A binder for this site faces a mixed chemical problem: exposed hydrophobic side chains lie beside charged arginines, and covering one kind of surface means accommodating the other. The target is a cysteine-rich CPCC domain-containing protein from Streptomyces.

Target sequence: MEEEEEETETVCRVCGFDGPVVWEGGWPTEDICPCCGNESDISDSSVTGVRVYRGYWVANGAPWRDGLEERRQRAAGWDLLRQMANIPPQWR

Starting minibinder, 64 residues: NKLLKRILKIYEKLEEKDPDLAEIFKEVVPYALKAIAEESGGDSEKIDKRMDKVLDLFEKYADQ

The predicted pose of the binder on its target:
Amino acid sequence: MEEEEEETETVCRVCGFDGPVVWEGGWPTEDICPCCGNESDISDSSVTGVRVYRGYWVANGAPWRDGLEERRQRAAGWDLLRQMANIPPQWR
Amino acid sequence: NKLLKRILKIYEKLEEKDPDLAEIFKEVVPYALKAIAEESGGDSEKIDKRMDKVLDLFEKYADQ
């Protein structure tokens, strides 16, 4: 089993986007997920908070926050649901 | 009701194809419904229409 104190989380707890470091060593970063717009430690410090935020995001059509990143990802063959399958089990 | 039946049907399809997505679907649906209900002011037709759009996101994948 991997050690938790060294964990760097690059996968958004809400939407599964693998990008900026969102949590490092148990501490939130200041990065914002370019896909769902989640800010570390605003809504994603608990499973309930993640699910509430994700609910609103999906209810509005799962929009991208960063249009430039959206364009890059779609050009690379991005699929929303393959991304959502990246959501860590503990944050589902 | 028609919405619940659709939810269960999509869940069963996802569970066979992609259990990770099925688990995510199970947790997303009630929270998305709550958000839609709050924004729709109890208008059942508006809620159904918006929920259909949410379900479309998952069903599209389940039918591949």

All structures here are computed rather than measured, as is every verdict on whether a replacement strengthens, weakens or preserves binding. Each round modifies the baseline, the best binder so far.

## Round 1: position 27

Q: Binder E27, on helix 2, forms a salt bridge with target R51 and touches R92. Would E to D at position 27 hurt binding?

A: No, likely no real effect is the prediction, so the baseline stays. The shorter aspartate loses target R51 and only grazes R92, suggesting that the bridge contributes little.

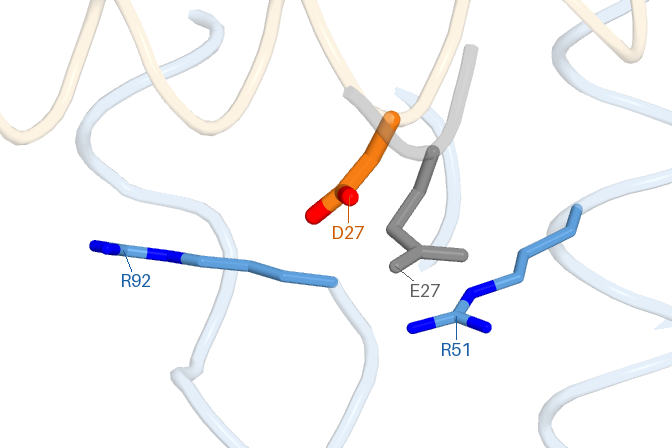
E to D at position 27 near target R51 and R92, with the old side chain gray, the new orange and target residues blue. The close-ups each come from a single predicted structure, whose polar contacts are dashed; the text follows the consensus of the predictions, so the two can differ.

## Round 2: positions 24, 26 and 28

Q: Imagine I to L at position 24, K to M at position 26 and V to T at position 28, all on helix 2. Binder I24 touches target M84, I87 and R92, binder V28 meets target R54 and V58, and binder K26 has no stable contact. How would affinity compare?

A: Predicted affinity is higher, and this becomes the baseline. The leucine gives up target I87, the threonine keeps valine's partners, and the methionine stays unengaged. Binder F58 gains target V58, and binder Y61 gains target W78 and L80, while salt bridges to target R92 disappear. Better seating of helix 3 may be responsible, but no single replacement can be credited.

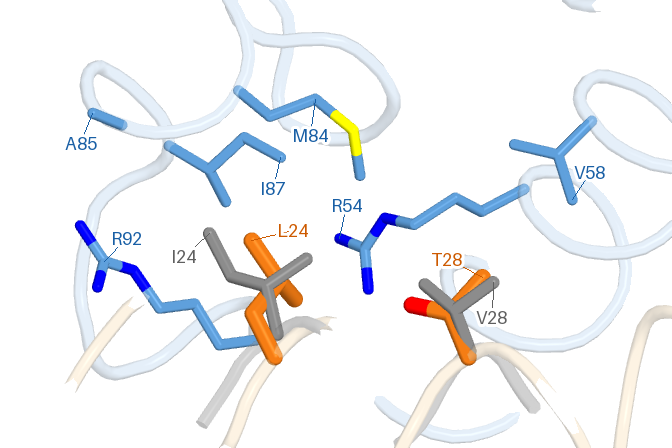
I to L at position 24 and V to T at position 28, near target R54, V58, M84, I87 and R92.

## Round 3: positions 24, 35 and 64

Q: Binder L24 touches target M84 and R92, binder A35 meets target Y56, and the binder's terminal Q64 grazes target D79. Does combining L to F at position 24, A to L at position 35 and Q to Y at position 64 undermine the baseline?

A: Yes, predicted binding falls sharply. The phenylalanine meets target R54, M84 and I87, the leucine Y56, and the tyrosine D79, but binder E39, R50 and F58 lose contacts. The combined bulk may unseat the binder.

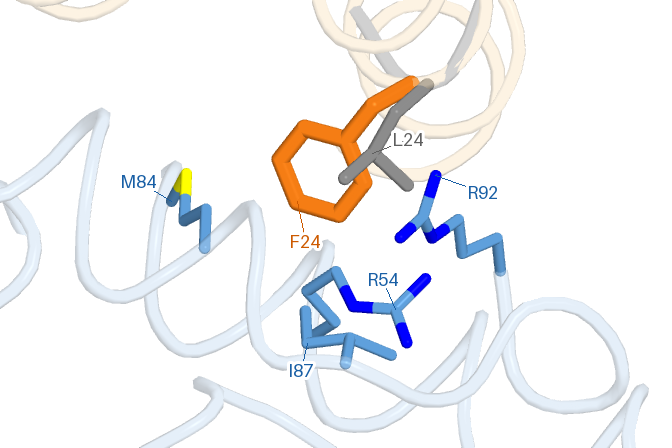
L to F at position 24, near target R54, M84, I87 and R92.

## Round 4: position 27

Q: E to Q at position 27 removes the charge that pairs with target R51. Which binds more tightly, variant or baseline?

A: Neither; they are predicted to be equivalent, so glutamate stays. Glutamine hydrogen-bonds to target R51, and the charge seems dispensable.

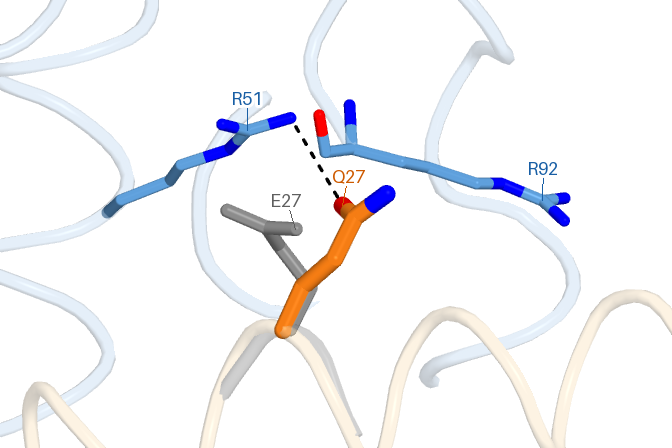
E to Q at position 27, near target R51 and R92.

## Round 5: position 61

Q: Binder Y61, on helix 3, lies against target W78, D79, L80 and L81. Would Y to K at position 61 make the binder better?

A: Probably not; it is predicted to be worse. Lysine retains only target L81, presumably because a thin, charged chain cannot cover this largely hydrophobic patch as a ring does.

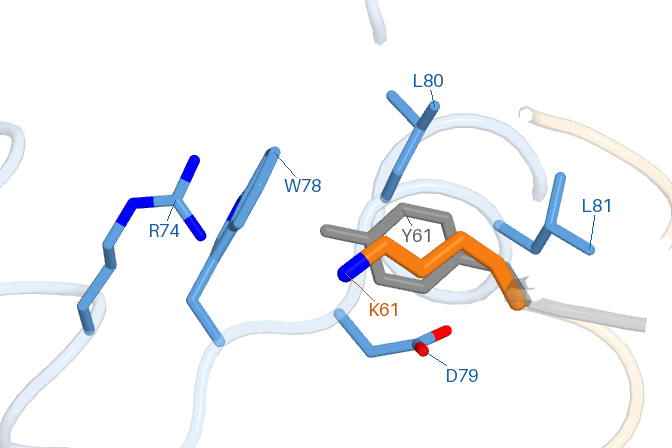
Y to K at position 61, near target W78, D79, L80 and L81.

## Round 6: position 14

Q: Binder L14, on helix 1, just brushes target L81. Should L to I at position 14 count as a gain of binding?

A: Yes, a gain is predicted, and I14 joins the baseline. It settles against target L81, while binder L21 gains target M84 and binder F58 gains target L80. Branching nearer the backbone apparently fits this hydrophobic cluster better.

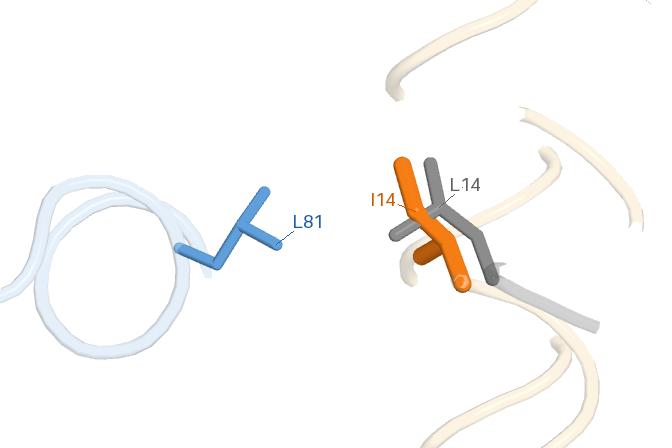
L to I at position 14, near target L81.

## Round 7: position 53

Q: Binder K53, on helix 3, makes no lasting target contact. Would K to E at position 53 hurt binding?

A: No real effect is expected, and lysine stays. Glutamate is equally unengaged, which probably explains why reversing the charge is tolerated.

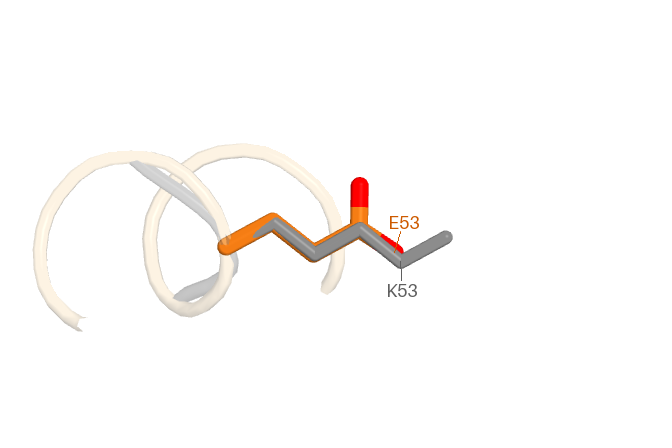
K to E at position 53, with no target residue close enough to draw.

## Round 8: position 24

Q: Binder L24 now touches target R54, M84 and R92. Imagine only L to Y at position 24: how would affinity compare?

A: Predicted affinity is far lower. Tyrosine keeps those partners, adds target I87 and hydrogen-bonds to R54, but binder L21 loses target M84. The ring may crowd neighboring packing, so extra contacts need not mean a better fit.

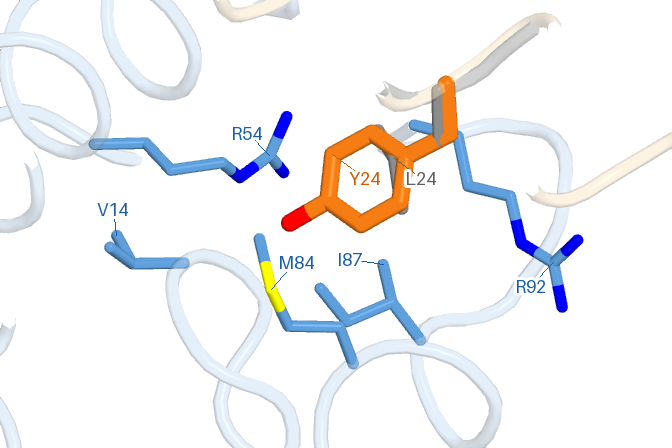
L to Y at position 24, near target R54, M84, I87 and R92.

## Round 9: positions 21, 31 and 35

Q: On helix 2, binder L21 touches target L81, M84 and A85, binder Y31 meets target R51 and V52, and binder A35 meets target Y56. Does combining L to V at position 21, Y to K at position 31 and A to S at position 35 undermine the baseline?

A: No, it is predicted to keep pace, though it is not adopted. The valine loses target M84, the lysine loses V52, and the serine only skims Y56 and A59. New packing by binder A32 and V54 may compensate.

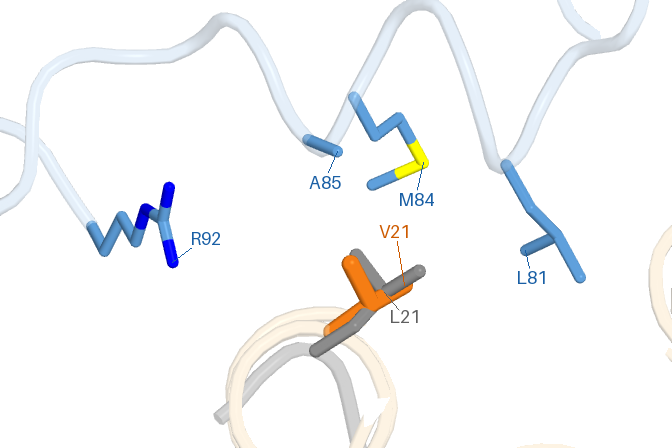
L to V at position 21, near target L81, M84 and A85.

## Round 10: position 21

Q: L to F at position 21 enlarges the side chain facing target L81, M84 and A85. Which binds more tightly, variant or baseline?

A: The baseline, by a wide predicted margin. Phenylalanine keeps target L81 and M84, but binder I14 and F58 both lose target L81, and F58 also loses target L80. The ring seems to wedge the cluster apart.

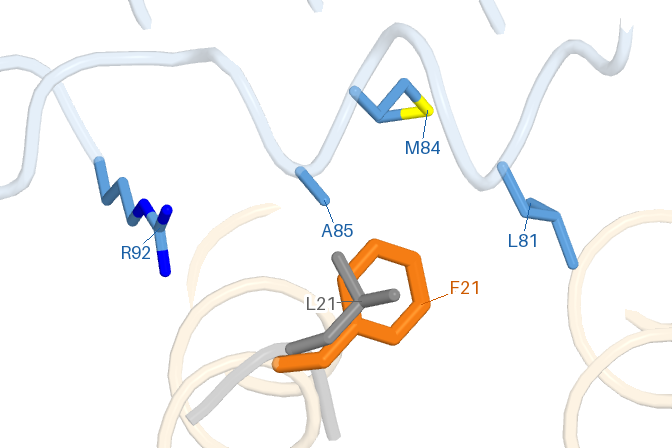
L to F at position 21, near target L81, M84 and A85.

## Round 11: position 39

Q: Binder E39, on helix 2, rests against target Y56. Would E to Y at position 39 improve the binder?

A: Probably not; predicted binding is unchanged, and glutamate stays. Tyrosine keeps target Y56 and hydrogen-bonds to N60, while binder R50 loses its hydrogen bonds to target A59 and N60, plausibly an even trade.

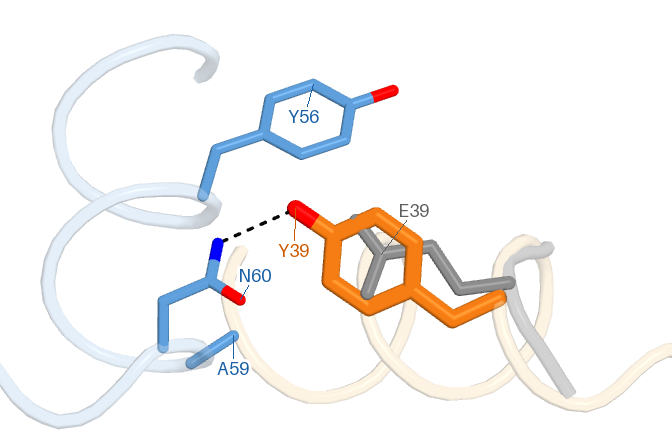
E to Y at position 39, near target Y56, A59 and N60.

## Round 12: position 31

Q: Binder Y31 covers target R51 and V52. Is Y to N at position 31 a gain-of-binding replacement?

A: No, it is computed to be neutral, and tyrosine stays. Asparagine keeps only target R51, while binder A32 gains target A59. The ring appears optional.

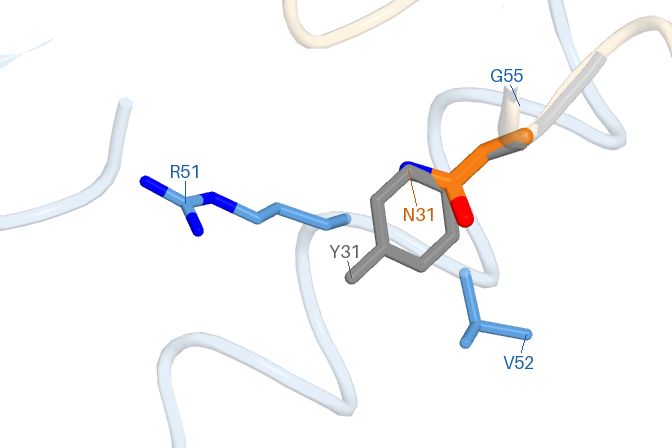
Y to N at position 31, near target R51, V52 and G55.

## Round 13: positions 28, 32 and 35

Q: Binder T28 touches target R54 and V58, while binder A32 and A35 meet target G55 and Y56, respectively. Would T to S at position 28, A to G at position 32 and A to I at position 35 together hurt binding?

A: Yes, they are predicted to hurt. Serine and glycine make only glancing contacts. Isoleucine reaches target G55, Y56 and A59, but binder E38 and E39 lose target Y56. Lost packing, glycine's flexibility or isoleucine's bulk could each contribute.

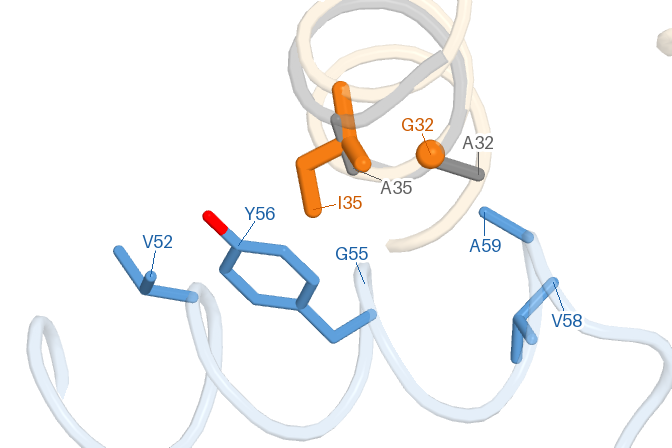
A to I at position 35 and A to G at position 32, near target G55, Y56 and A59.

## Round 14: position 27

Q: Imagine E to T at position 27, replacing the salt-bridge partner of target R51. How would affinity compare?

A: Predicted affinity is comparable, and the baseline stands. Threonine simply leans on target R51, again suggesting that the bridge matters little.

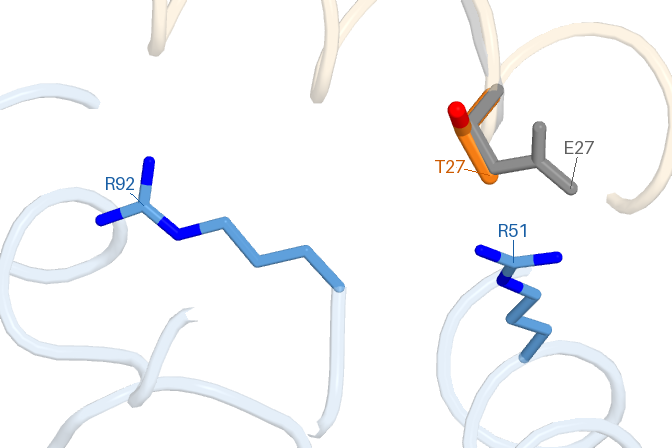
E to T at position 27, near target R51 and R92.

## Round 15: position 24

Q: Binder L24 sits among target R54, M84 and R92. Does L to D at position 24 undermine the baseline?

A: Yes, the predicted loss is large. Aspartate touches only target R92 and forms no salt bridge. Despite its arginines, this spot seems to reward nonpolar contact.

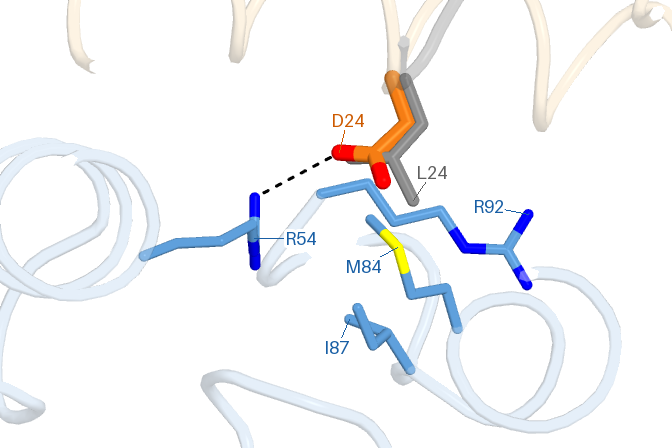
L to D at position 24, near target R54, M84, I87 and R92.

## Round 16: position 32

Q: Binder A32, on helix 2, faces target G55. Which binds more tightly, the baseline or the variant with A to L at position 32?

A: Neither is predicted to lead, so alanine stays. Leucine reaches target V58 and A59 while binder T28 loses target V58, and these changes may cancel.

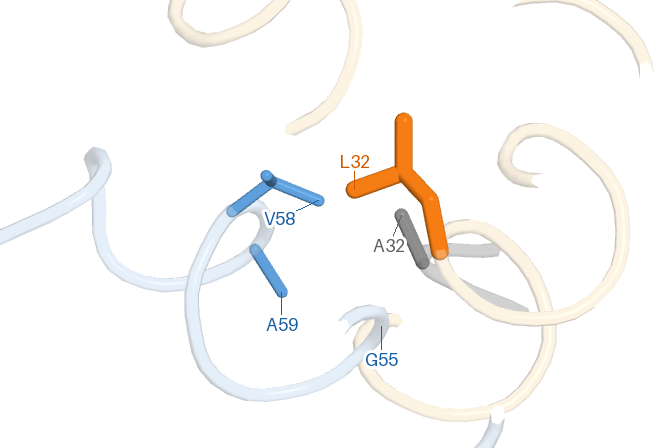
A to L at position 32, near target G55, V58 and A59.

## What the target wants

The best design carries I to L at position 24, K to M at position 26, V to T at position 28 and L to I at position 14. It is predicted to bind far better than the start, with a confidently modelled interface.

Final sequence: NKLLKRILKIYEKIEEKDPDLAELFMETVPYALKAIAEESGGDSEKIDKRMDKVLDLFEKYADQ

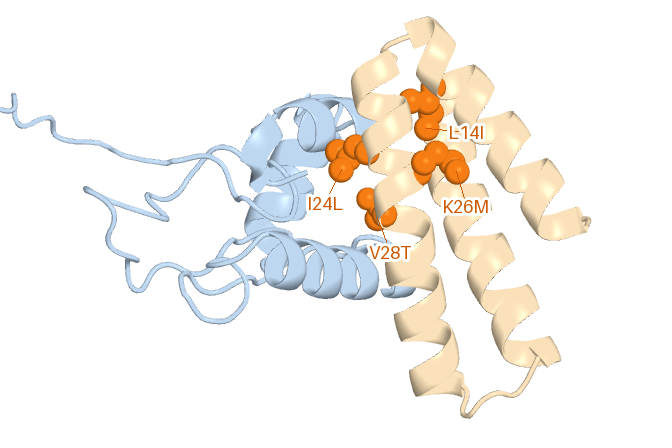
The final complex, with the target pale blue, the binder pale orange and side chains that differ from the start as orange spheres.

The predictions favor a closely fitted hydrophobic cluster around target L80, L81 and M84. The binder supplies it with medium-sized aliphatic side chains at positions 14, 21 and 24, tyrosine at 61, and phenylalanine at 58, which is never varied. Small binder residues at 28, 32 and 35 line the target helix from R54 to V58, although 32 tolerates leucine.

Binder positions 27, 31, 39 and 53 accept the alternatives tried without predicted gain. The predictions argue against aromatic rings at binder positions 21 and 24, aspartate at 24 and lysine at 61.